# Mutating a helical minibinder against a gamma carbonic anhydrase family protein

The starting design was a 67-residue minibinder that laid two helices against its target, a gamma carbonic anhydrase family protein from an unclassified member of the Elusimicrobiota.

Target sequence: MIREFGGHKPTIHPSAFVHETAEIIGKVTLEKNASVWPYCVLRGDIAEILIGEGTNIQDNTVIHTNEGKPSILGKGISVGHSVVLHGCTVKDHCIIGMGAILLDGTVVEEECIIGAGAVLSPNTKVAKGSMALGVPARVVRPLRLDEIEHILWNAQEYLRLSDAHRKTSRKIF

Starting binder sequence: SERDRLMRILAELRGQAREAERKIKRIEDKVKRGEATEEERERLKRLKIIRGSLNARMETTIEQLMA

The binder's first helix ran past a target strand and loop, with E12 resting on the target's P142 and Q16 hydrogen bonding to the backbone of L143. Its second helix set R46, L47, I49 and I50 against the target helix that carries L145, I148, E149, L152, W153 and Q156. Salt bridges linked the binder's K23 and R43 to the target's E149, and its E42 to R160. Throughout, residues numbered above 67 belong to the target, and every mutation is in the binder.

All structures and effects on binding were computed, and none was measured. Each variant was built on the best design so far, the incumbent, and compared with it.

## The first helix beside the target's backbone

For the Q16N variant, binding was expected to be stronger than that of the starting design. Asparagine carries the same amide as glutamine on a side chain one carbon shorter. It kept the hydrogen bond to the backbone of the target's L143 and also settled against L145, although the binder's K23 lost touch with that leucine. The shorter residue appeared to fit this spot more snugly, and the variant became the incumbent.

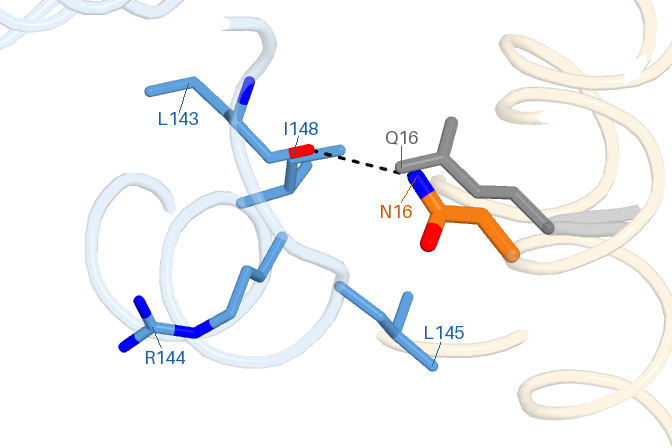
Q16N near the target's L143, R144, L145 and I148, with the old side chain in gray, the new one in orange and target residues in blue. Only one of the repeated predictions is pictured each time, with dashes for its possible hydrogen bonds; the text counts only contacts that most of the models share.

N16V yielded a binder predicted to grip the target about as firmly as the incumbent. Valine's side chain cannot hydrogen bond, so the link to L143 disappeared, but contact with L145 remained and the binder's L47 now reached it too. Nonpolar contact may have made up for the lost bond. N16 stayed.

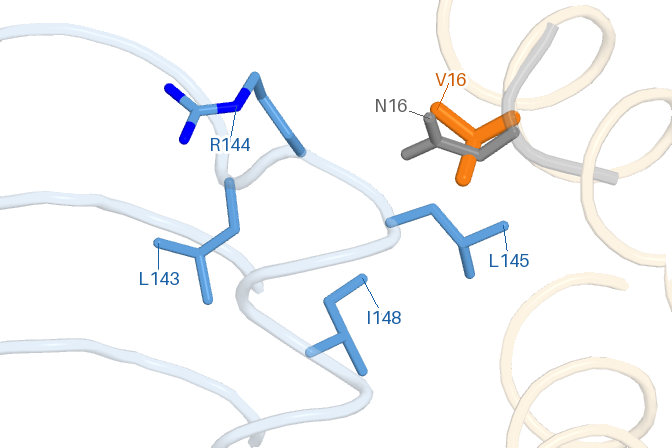
N16V with the target's L143, R144, L145 and I148.

## The second helix against the target's helix

Predicted engagement of the target by the R46K variant waned sharply. The binder's arginine had lain across L152, W153 and Q156 and hydrogen bonded to Q156. Lysine kept only the L152 contact, and the binder's I49 lost its own hold on that residue. Positive charge alone was apparently no substitute for arginine's longer reach and flat guanidinium group, so R46 was retained.

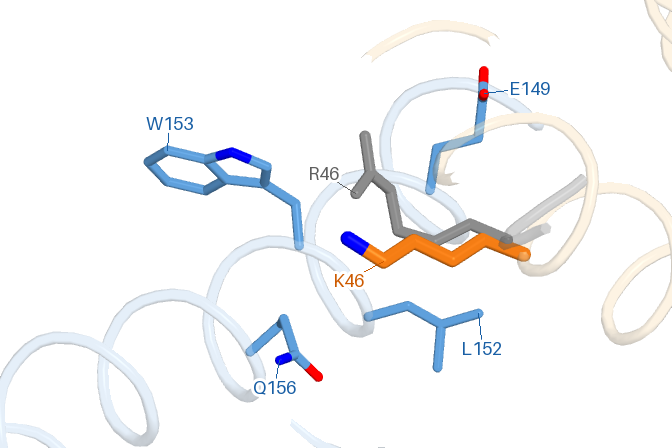
R46K with the target's E149, L152, W153 and Q156.

For the I50L variant, we would expect binding to be far weaker than the incumbent's. Isoleucine had nestled among the target's I148, E149 and L152, whereas the leucine variant could not be placed reliably on the target, leaving no new contacts to interpret. The two residues are equally large and similarly hydrophobic but branch at different carbons, which suggested a site sensitive to shape. The mutation was dropped.

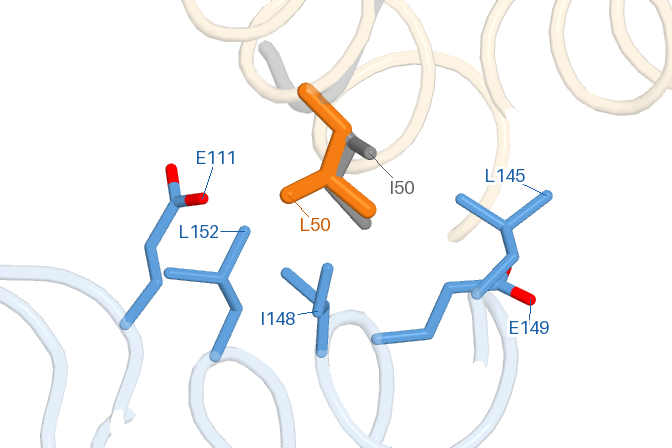
I50L with the target's E111, L145, I148, E149 and L152.

I49F gave a binder that was modelled to hold the target more firmly than the incumbent did. Isoleucine had touched only L152. Phenylalanine preserved that contact and extended to H93 in a target loop. An aromatic ring offers a broad face to both leucine and histidine, and spanning them plausibly accounted for the gain. The incumbent now carried Q16N/I49F.

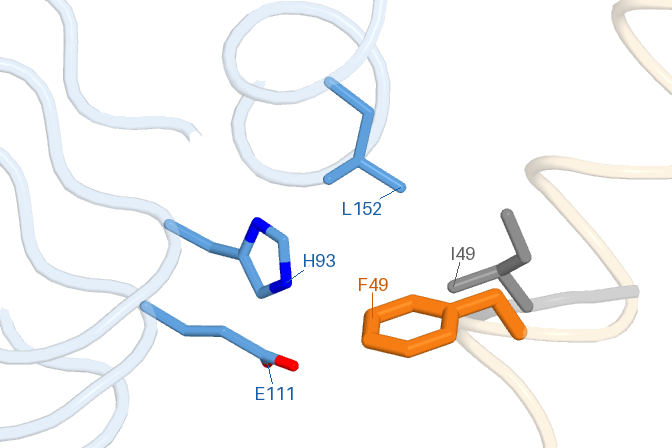
I49F with the target's H93, E111 and L152.

## Both helices around the target's L145

Computed engagement of the target by the K23L variant persisted essentially unchanged. Lysine had formed a salt bridge with E149, while leucine only grazed L145 and E149. This bridge seemed dispensable on its own, perhaps because the binder's R43 offered E149 another partner. With nothing gained, K23 remained.

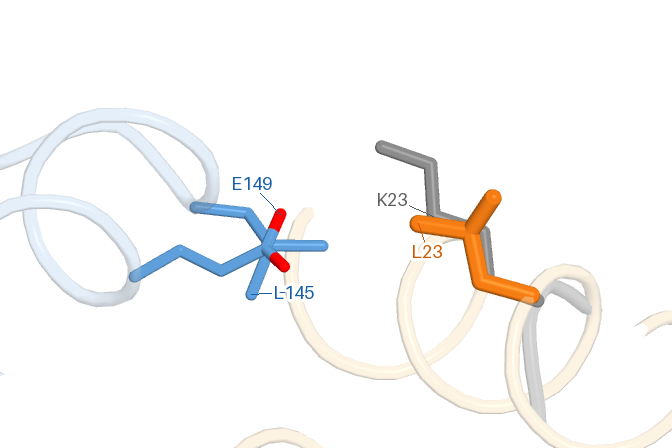
K23L with the target's L145 and E149.

For the N16Q variant, predicted binding was much weaker than the incumbent's. This mutation restored the original glutamine, now alongside F49. Asparagine had been hydrogen bonding to the backbone of both L143 and L145 while resting against L145. Glutamine retained only the bond to L143, and the return of the binder's K23 to L145 did not compensate. Together with the valine result, this implied that position 16 benefited from a compact side chain able to sit against L145. N16 was kept.

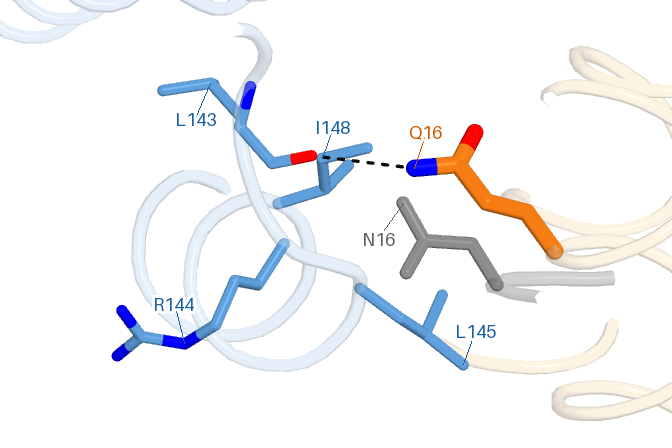
N16Q with the target's L143, R144, L145 and I148.

I50K produced a binder expected to grip far less firmly than the incumbent. Here isoleucine contacted the target's L145, I148, E149 and L152, and with lysine no trustworthy binding arrangement emerged. Burying a charge among mostly nonpolar groups is generally costly, even with a glutamate nearby. Since leucine had also fared poorly, the site probably called for isoleucine's shape as well as its hydrophobicity, and I50 stayed.

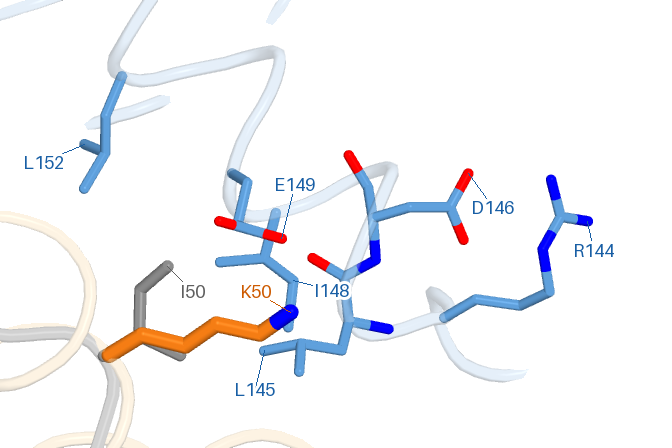
I50K, with the variant laid onto the earlier design's pose, near the target's L145, I148, E149 and L152.

Modelled engagement of the target by the L47K variant fell steeply. Leucine had leaned on the target's L145 and E149. Lysine might seem a natural partner for that glutamate, but the variant's position on the target was too uncertain to show any pairing. One possibility was that it replaced useful nonpolar contact with excess charge near the binder's K23 and R43. It was not carried forward.

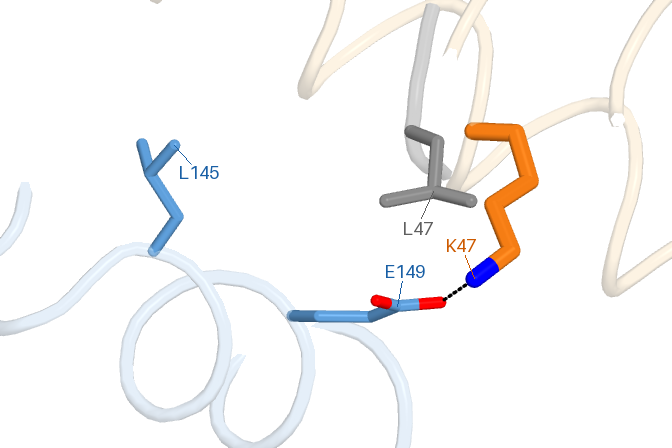
L47K with the target's L145 and E149.

## From the target's P142 to the far end of its helix

For the E12V variant, binding was expected to be stronger than the incumbent's. Glutamate and valine both rested on the target's P142, so the contacts alone did not explain the difference. A proline ring offers nothing to pair with a charge, and a short, uncharged neighbor may have suited it better. The incumbent became E12V/Q16N/I49F.

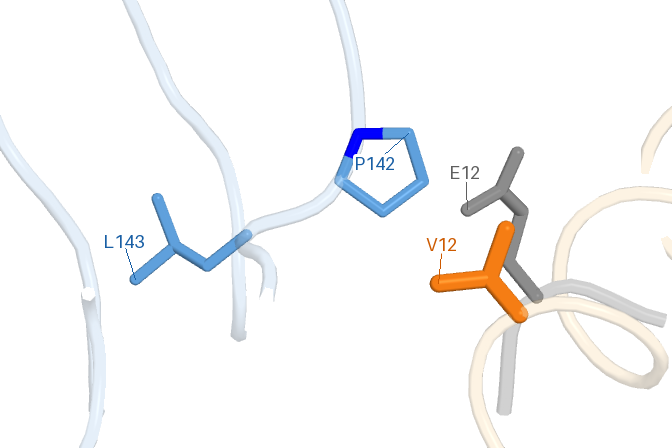
E12V with the target's P142 and L143.

R46W yielded a binder predicted to hold the target much less firmly than the incumbent. Tryptophan covered L152, W153 and Q156, as arginine had, but the hydrogen bond to Q156 vanished and the binder's F49 lost contact with L152. As with lysine, the damage may have come from both the missing bond and the disturbed neighbor. R46 remained.

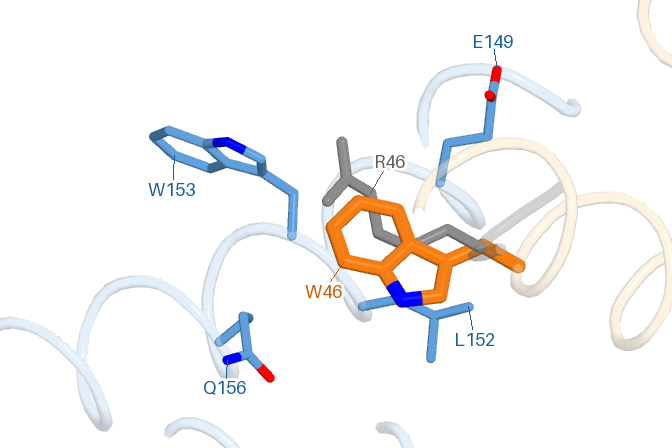
R46W with the target's E149, L152, W153 and Q156.

Predicted engagement of the target by the V12T variant held steady. Threonine has nearly valine's shape, with a hydroxyl in place of a methyl, and it touched P142 just as valine had. This suggested that being small and uncharged mattered more here than being strictly hydrophobic. V12 stayed.

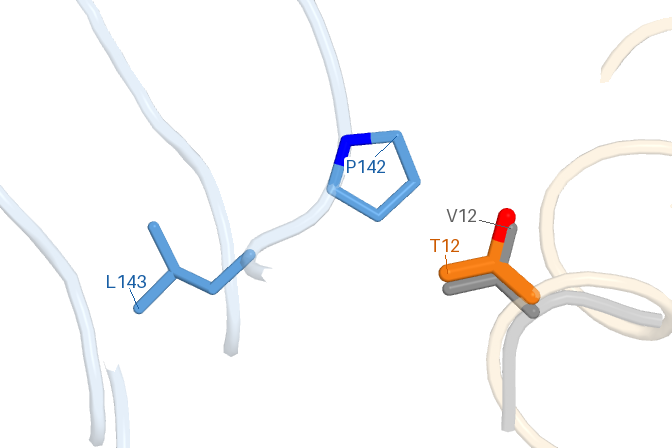
V12T with the target's P142 and L143.

For the E42Q variant, we would expect binding on par with the incumbent's. The starting salt bridge to the target's R160 had already dwindled to a marginal contact, and neutral glutamine made no lasting contact at all. This edge of the interface seemed to contribute little, and E42 was left in place.

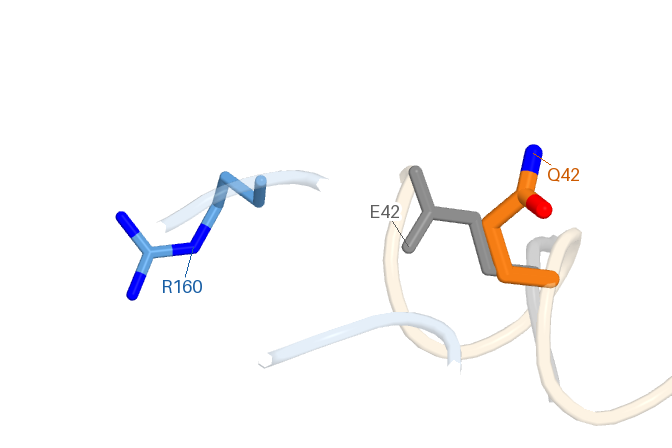
E42Q with the target's R160.

G15I gave a binder with a computed grip about as firm as the incumbent's. Neither glycine nor isoleucine engaged the target consistently, so the added bulk apparently found nothing to rest against. The mutation was not adopted.

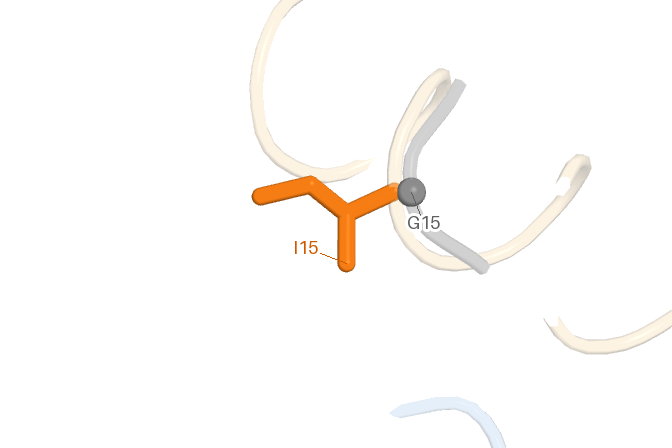
G15I, with no target residue close enough to be drawn.

## The middle of the second helix

Predicted engagement of the target by the R46Y variant weakened greatly. Tyrosine lay against L152 and W153 but, despite its hydroxyl, neither touched Q156 nor hydrogen bonded to it. Every replacement for the binder's R46 had lost that bond, making it a likely part of arginine's advantage. Arginine stayed.

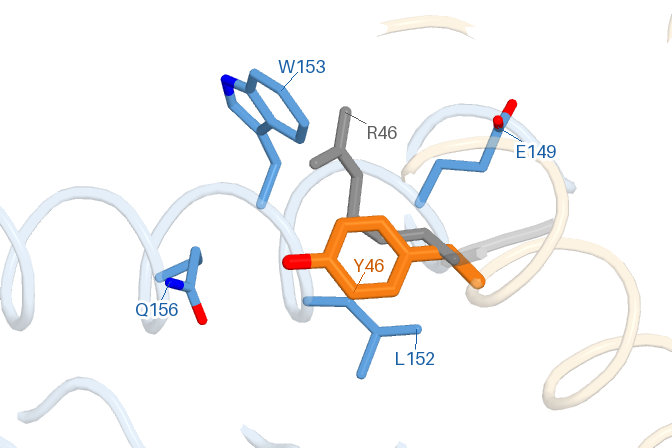
R46Y with the target's E149, L152, W153 and Q156.

For the L47R variant, binding was expected to be far weaker than the incumbent's. Arginine formed a salt bridge with the target's E149, which leucine had simply leaned on, but the binder's K23 and R43 both lost theirs. As the lysine variant had hinted, another positive charge here seemed to compete with those already present. L47 was retained.

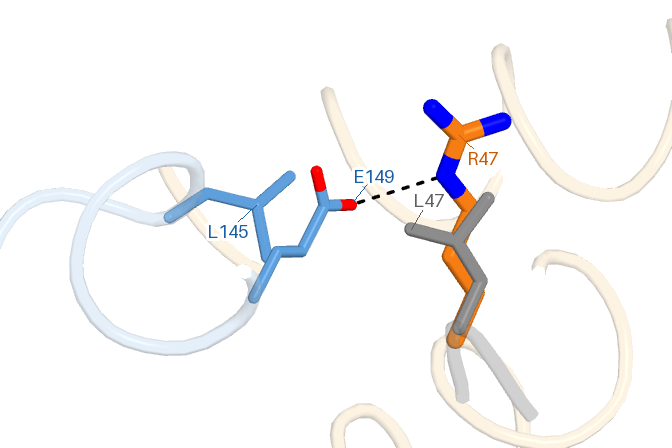
L47R with the target's L145 and E149.

## What the target wants from a binder

The best design overall carried E12V/Q16N/I49F. It was predicted to bind far better than the starting design, and its interface was modelled with confidence.

Final binder sequence: SERDRLMRILAVLRGNAREAERKIKRIEDKVKRGEATEEERERLKRLKFIRGSLNARMETTIEQLMA

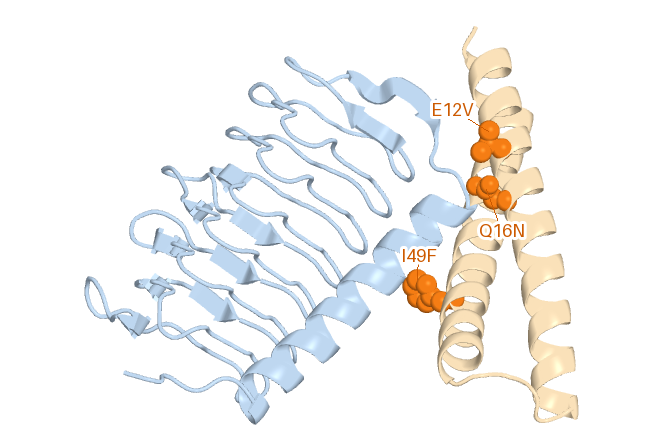
The whole final complex, with the target in pale blue, the binder in pale orange and the side chains that differ from the start as orange spheres.

The predictions favored an interface anchored by the binder's second helix: isoleucine at 50 among the target's L145, I148, E149 and L152, leucine at 47 against E149, and arginine at 46 spanning L152 and W153 while hydrogen bonding to Q156. Phenylalanine at 49 extended that surface to H93. On the first helix, they favored compact, uncharged residues, with valine or threonine at 12 against P142 and asparagine or valine at 16 against L145.

Binder positions 15, 23 and 42 tolerated the substitutions tried, while the contacts of E19, A20, R43, S53 and R57 were not tested by mutating those residues. The predictions argued against positive charge at 47 or 50, even the conservative leucine at 50, lysine or large aromatics at 46, and the longer glutamate at 12 or glutamine at 16.